Side-chain edits in a minibinder for a Bacillus polymerase beta nucleotidyltransferase domain

The target was a polymerase beta nucleotidyltransferase domain-containing protein from Bacillus.

Target sequence: MQKHEKELRYIQTRLLNTPFVKVAYIFGSHARKEATSSSDYDIAIETTHISVGEFQWLWFQLMEELDGTGKVDAVHLNTLSNSELKRHILREGKLFAQRI

Starting binder sequence: SLIEELEKEMKEVKKLEKKLEKIVENKELSKEEKKDLQAVLSFSKMLLKMAEKAIEKAKKNPSEENEKKLKKYIRLLKYDKKFLQRLIDEFQ

Here is the predicted structure of the unmutated complex.
């Protein structure tokens, strides 16, 4: 898991240095079949008020920076209206990054 | 091939773009929601254009660097596809 650990640490560092990120959680990749069918890592990210497009741009930049060997998927926690997935993430997610 | 795989992912993203465009046109959305979804669509269209350019470059100059770019865009389009599908599910 050393390769995936390096990718996760890189993402963690980038999120900690991104002003509009509040908190991020890692949760199970198959907790939501539709959302995570092709990913080994699922990250839920809560932000301050930003548009869905701004979140998409952040994620695009992160994926551009990574060597393309890892499989990481992100969910913008703020845009989830499905309380079942959101509740699952908040209940079972592991704190991954937190900003002040 | 990588080009064929990337073209497949581009097709799938275009299908989801059409679905989201219909939602934007047919659903009563707030002005803010409409602006947000239109920005997402614009980003996806830009990503497709970049993928298309990567294919063009790889056809002209097969190289390890250009193959690496194709792999990167395949990954990015797979992420965009999931992102679009989640939005469709949220606003449908």
């Amino acid at each position: 898991m050393q390769k995936h650990e390096k990718e996760l640490r890189y993402i963690q560092t980038r999120l900690l240095n991104t002003p509009f990120v509040k908190v991020a959680y890692i949760f199970g990749s198959h907790a939501r079949k539709e959302a995570t069918s092709s990913s080994d890592y699922d990250i839920a990210i809560e932000t301050t008020h930003i548009s869905v497009g701004e979140f998409q741009w952040l994620w695009f930049q992160l994926m551009e920076e990574l060597d393309g060997t890892g499989k990481v998927d992100a969910v913008h926690l703020n845009t989830l209206s499905n309380s079942e997935l959101k509740r699952h993430i908040l209940r079972e997610g592991k704190l991954f990054a937190q900003r002040i | 091939s990588l080009i064929e795989e990337l073209e497949k992912e581009m097709k799938e993203v275009k299908k989801l773009e059409k679905k989201l465009e219909k939602i934007v046109e047919n659903k009563e959305l707030s002005k803010e929601e409409k602006k947000d979804l239109q920005a997402v669509l614009s980003f996806s269209k830009m990503l497709l254009k970049m993928a298309e350019k990567a294919i063009e470059k790889a056809k002209k100059n097969p190289s390890e660097e250009n193959e690496k770019k194709l792999k990167k865009y395949i990954r990015l389009l797979k992420y965009d596809k999931k992102f679009l599908q989640r939005l469709i599910d949220e606003f449908q």

All structures and changes in binding described here were predicted computationally, and none was measured.

1. The first candidate, S44T/R86E, was disfavored by the calculation relative to the starting design. It added a methyl group in the binder's second helix and reversed a charge in the third. Neither sequence could be placed reliably on the target, so no contact could account for the difference.

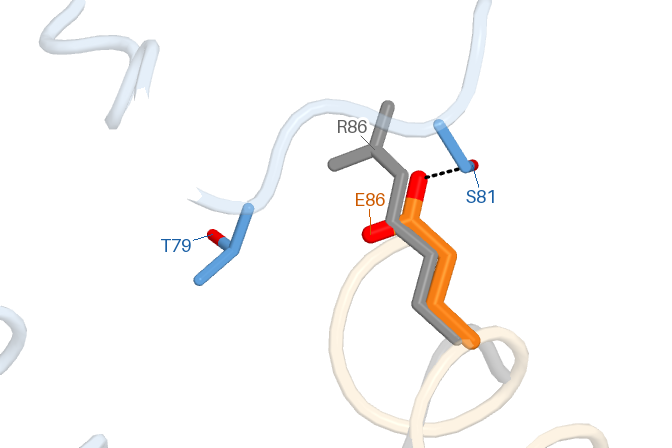
R86E near target Thr79 and Ser81, with the old binder superposed on the new pose, the old side chain gray, the new one orange and target residues blue. In every panel, a dashed line is a polar contact in that particular model; only those that persist from model to model count as bonds in the text.

2. D36E/R86F was also disfavored. A longer acid in the second helix and an aromatic ring in the third left the binding mode just as uncertain, and the starting design remained the current lead.

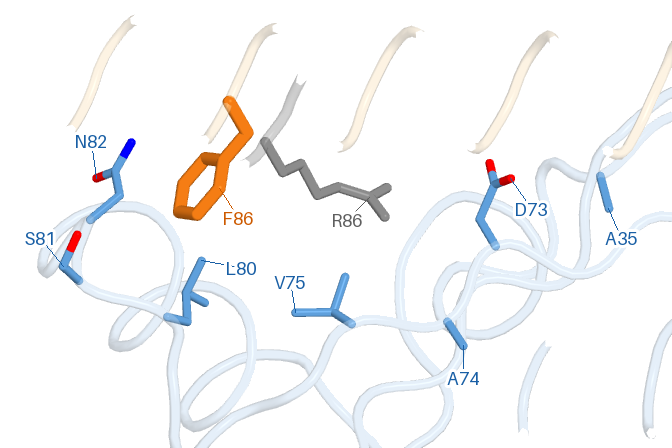
R86F among target residues including Asp73, Val75, Leu80 and Ser81.

3. The calculation disfavored V40I/S44H, which enlarged side chains one turn apart in the second helix. With the placement still unresolved, the result said little about what either position needed.

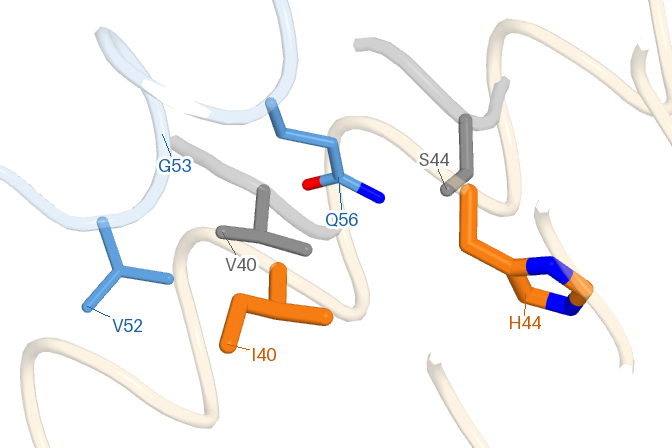
V40I/S44H with target Val52, Gly53 and Gln56.

4. Y79W/R86Q was favored by the calculation and became the current lead. A defined interface emerged along the third helix. Binder Trp79 lay against target Phe55, Gln56 and Trp59 and hydrogen-bonded to the backbone of Ala74, while binder Gln86 rested on target Leu80. An indole offers both a broad nonpolar face and a hydrogen-bond donor, which plausibly suited an aromatic patch beside a strand. Because the edits arrived together, neither could be credited alone.

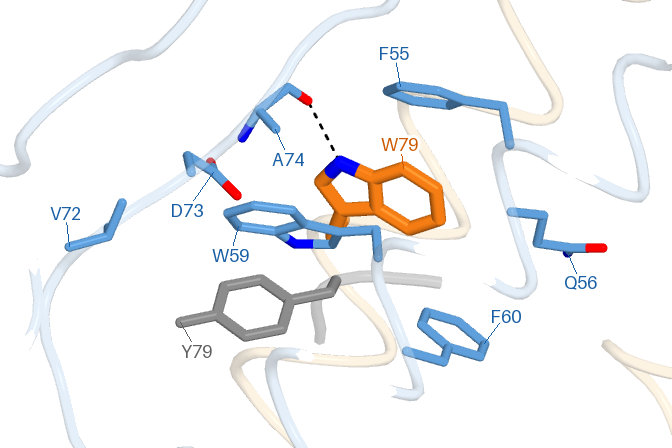
Y79W with target residues including Phe55, Gln56, Trp59 and Ala74.

5. The calculation favored I23V/E90K, and both edits were carried forward. Position 23, in the first helix, made no persistent contact with the target as either residue. Binder Glu90 had grazed target Thr79 and Ser81, and Lys90 did little more, also brushing Asn78. Elsewhere, binder Arg75 gained a salt bridge to target Glu7. The reversed charge or a small shift in the binder might have helped, but the contacts at the edited sites did not explain the gain.

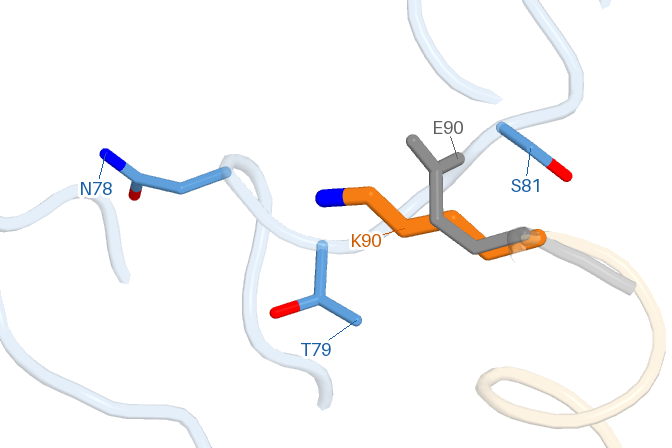
E90K beside target Asn78, Thr79 and Ser81.

6. K90Y was strongly favored and became the current lead. Where lysine had only skimmed the target's loop, tyrosine settled against Ile50 and Thr79. On the second helix, binder Asp36 gained contact with target Val52 and hydrogen bonds to the backbone of Val52 and Gly53, while the bridge from binder Arg75 to target Glu7 disappeared. This single edit suggested that a large, rigid ring covered the nonpolar surface better than a flexible charged chain, and helped seat the neighboring helix as well.

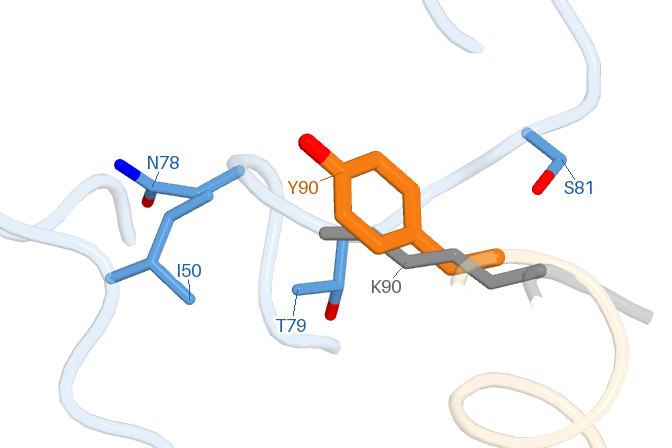
K90Y with target Ile50, Asn78, Thr79 and Ser81.

7. I55V/R75N made no appreciable difference to the calculation and was not retained. Binder position 55 stayed clear of the target. Binder Arg75 had lain along target Met63 and Gly70, whereas the shorter Asn75 hydrogen-bonded to the backbone of Thr69. Either the new bond offset the lost packing or this position contributed little.

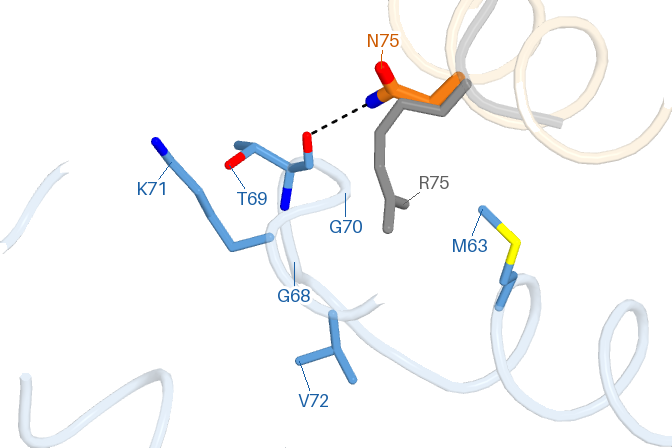
R75N with target residues including Met63, Thr69 and Gly70.

8. The calculation strongly disfavored Y90Q/F91L. Binder Gln90 touched target Thr79 and Leu80 and hydrogen-bonded to the Thr79 backbone, but did not reach Ile50. Leu91 also gave up the faint contact that Phe91 had made with Ile50. Farther away, binder Asp36 lost its packing against target Val52, and binder Ser44 and Gln86 lost their hydrogen bonds to target Gln56 and the His76 backbone, respectively. Uncovering Ile50 probably cost more than the new polar contact returned, although the shares of the two edits were unknown.

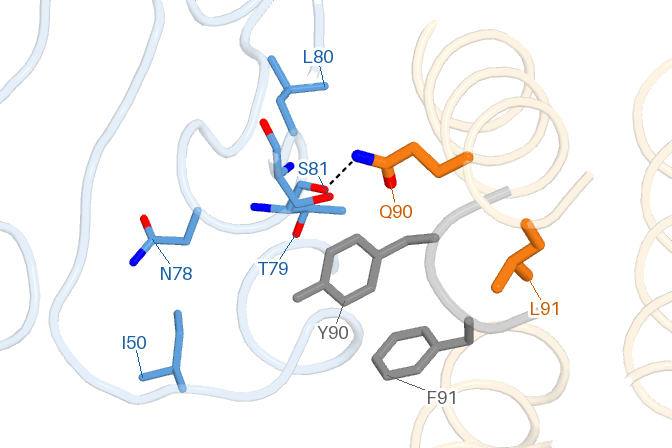
Y90Q/F91L with target Ile50, Asn78, Thr79, Leu80 and Ser81.

9. D36E/R75N was disfavored. Binder Asp36 had sat against target Ser51 and Val52 while bonding to the backbone of Val52 and Gly53; Glu36 kept only the Ser51 contact. Binder Asn75 touched target Gly70 but not Met63. In addition, binder Leu87 parted from target Thr79, and binder Tyr90 from target Ile50. Since R75N had been tolerated in candidate 7, D36E was the likelier cause. A short carboxylate is well suited to accepting hydrogen bonds from backbone amides at the start of a helix, and an extra methylene may have carried it out of position.

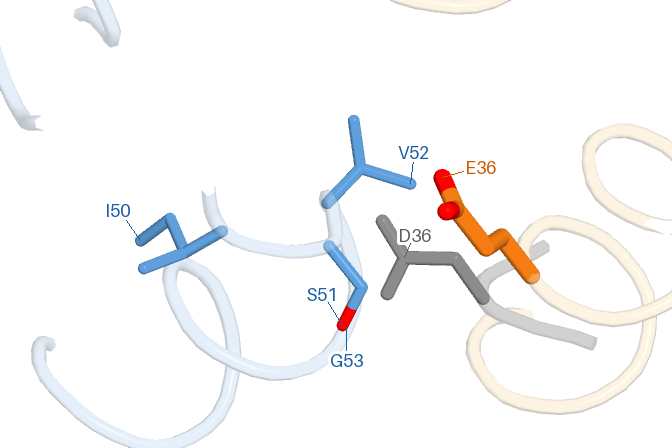
D36E beside target Ile50, Ser51, Val52 and Gly53.

10. V40A/K82R was strongly disfavored by the calculation. Binder Val40 had fitted against target Val52 and Gln56, which alanine scarcely reached, while Arg82 preserved the salt bridge that Lys82 had made with target Asp73. The binder lost the hydrogen bonds from its Asp36 to Gly53 and from its Ser44 to Gln56, along with the contact of its Arg75 with Met63. New contacts from binder Met46 to target Trp57 and from binder Tyr90 to target Ser81 did not compensate. With the salt bridge intact, the missing bulk at position 40 seemed the better explanation, though it was not tested alone.

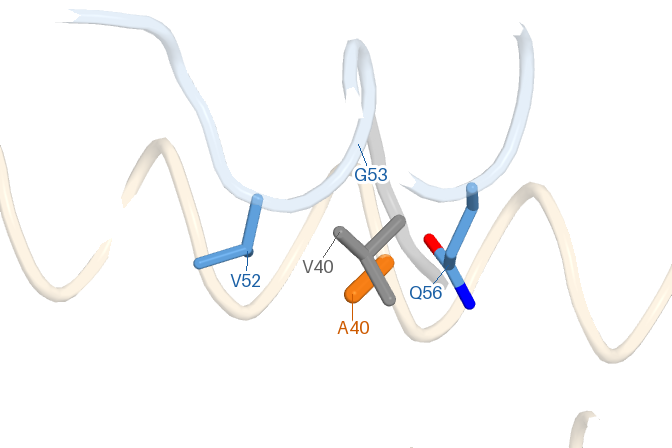
V40A with target Val52, Gly53 and Gln56.

11. The calculation was indifferent to L76M, and the current lead stood. Like leucine, methionine at this third-helix position lay against target Phe60 and Met63, and it also reached Glu64. Either nonpolar chain apparently covered the patch adequately, with no predicted benefit from the longer reach.

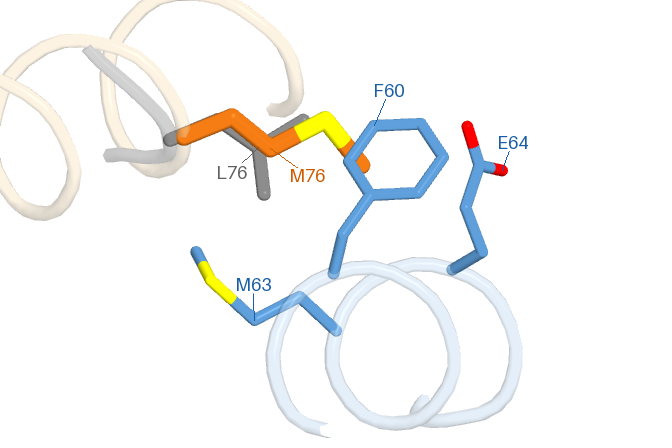
L76M with target Phe60, Met63 and Glu64.

12. R75A/Y90V was strongly disfavored. Binder Ala75 left target Met63 and only brushed Thr69 and Gly70. Binder Val90 touched target Ser81 in place of Ile50 and Thr79, and binder Asp36 lost the contacts with target Val52 and Gly53 that had appeared with Tyr90. Together with candidates 6 and 8, this suggested that position 90 needed a ring's size and reach, and that nonpolar character alone was insufficient. The shortening at position 75 could also have contributed.

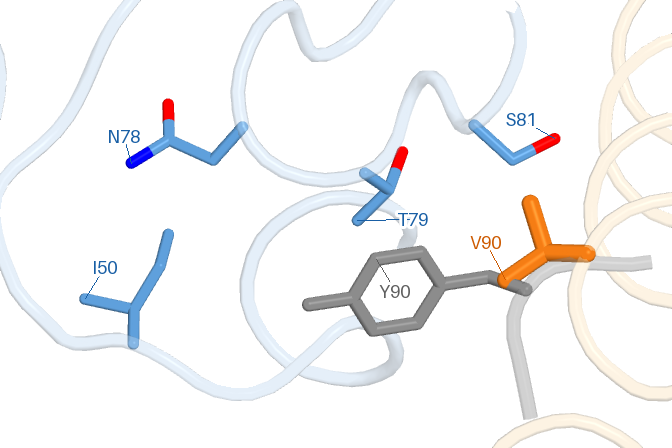
Y90V with target Ile50, Asn78, Thr79 and Ser81.

13. The calculation strongly disfavored D36N/L37R. Binder Asn36 still touched target Val52 but made none of the aspartate's backbone hydrogen bonds, and Arg37 lost the light contact that Leu37 had with Val52. Binder Val40 came away from target Val52 and Gln56, and the bond from binder Ser44 to Gln56 broke. Binder Met46, Arg75 and Trp79 gained contacts with target Trp57, Gly70 and Asp73, respectively, consistent with a shifted pose. Removing a negative charge and adding a positive one near the start of the target helix may have unseated this end of the binder, but the two effects could not be separated.

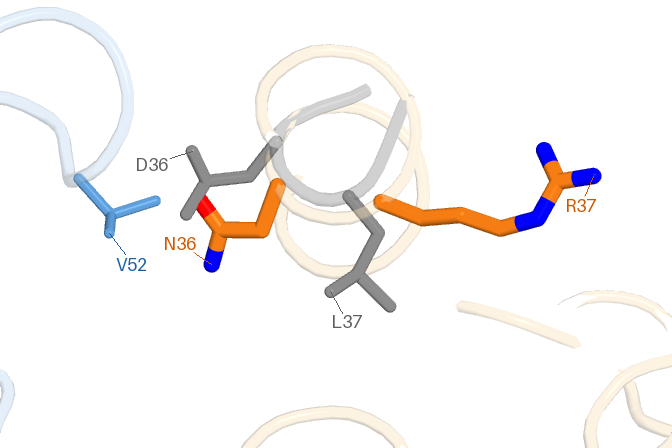
D36N/L37R near target Val52, with the old binder superposed on the new pose.

14. F43L was neither favored nor disfavored and was set aside. Leucine lay against target Gln56, Trp57 and Phe60, just as binder Phe43 had. Despite these aromatic neighbors, a ring did not appear necessary at this point on the second helix.

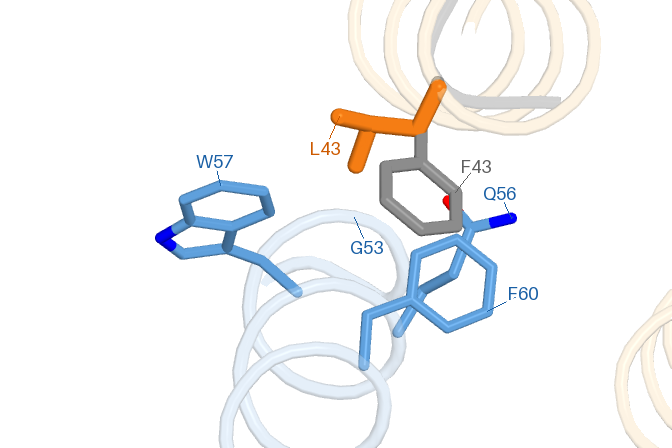
F43L with target Gly53, Gln56, Trp57 and Phe60.

15. F43E/D89T likewise left the prediction essentially unchanged and was not adopted. Binder Glu43 only grazed target Gln56, Trp57 and Phe60, and Thr89 remained as marginal to target Ser81 as Asp89 had been. Unless the edits offset each other, the packing at position 43 mattered less than its appearance suggested.

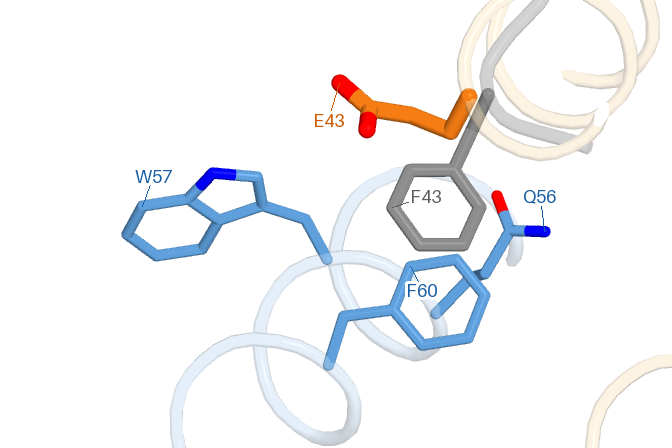
F43E with target Gln56, Trp57 and Phe60.

16. F83V was strongly disfavored by the calculation. Binder Phe83, in the third helix, had spanned target Val52, Phe55 and Gln56, whereas valine reached only Gln56. Binder Ser44 lost its hydrogen bond to Gln56 and binder Arg75 left target Met63, although binder Met46 met target Trp57. This single edit implied that the ring filled a central space and kept the surrounding contacts in register.

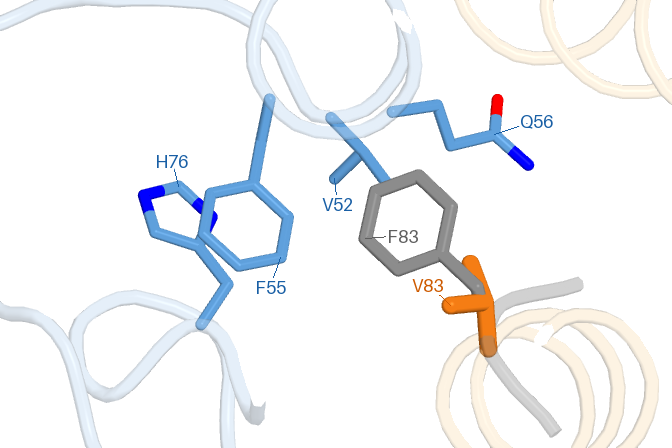
F83V with target Val52, Phe55, Gln56 and His76.

The best design overall was candidate 6, which differed from the start by I23V/Y79W/R86Q/E90Y. It was strongly favored over the starting design and had a confidently predicted interface.

Final binder sequence: SLIEELEKEMKEVKKLEKKLEKVVENKELSKEEKKDLQAVLSFSKMLLKMAEKAIEKAKKNPSEENEKKLKKYIRLLKWDKKFLQQLIDYFQ

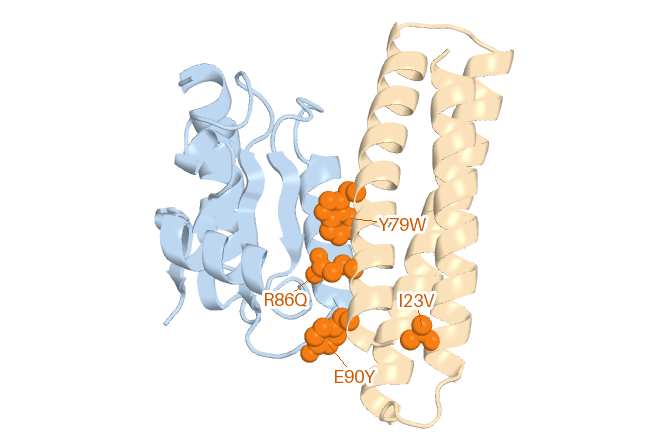
The final complex, with the target pale blue, the binder pale orange and the side chains that differ from the start shown as orange spheres.

For this target, the predictions favored large aromatic side chains along the binder's third helix. The clearest evidence was for Phe83 over target Val52 and Phe55, and for Tyr90 over target Ile50 and Thr79. Trp79, against target Phe55, Trp59 and Met63, was favored jointly with Gln86, which in the final model hydrogen-bonded to target His76 and Thr79. On the second helix, paired edits pointed to a short acid at position 36 for the backbone of target Val52 and Gly53, and to valine's bulk at position 40.

Other modelled contacts were less well tested. Binder Ser44 and Asp80 hydrogen-bonded to target Gln56, binder Leu47 covered target Phe60, and binder Leu87 lay against target Val52 and Thr79. Binder Lys68, Lys72 and Lys82 paired with target Asp67, Glu64 and Asp73, respectively. Positions 43, 55, 75, 76 and 89 each accepted at least one substitution with little predicted change.

The predictions argued against shrinking position 40, 83 or 90, and against lengthening or neutralizing Asp36. Scattered new contacts did not rescue candidates that lost their hold on the target surface running from Ile50 to Gln56.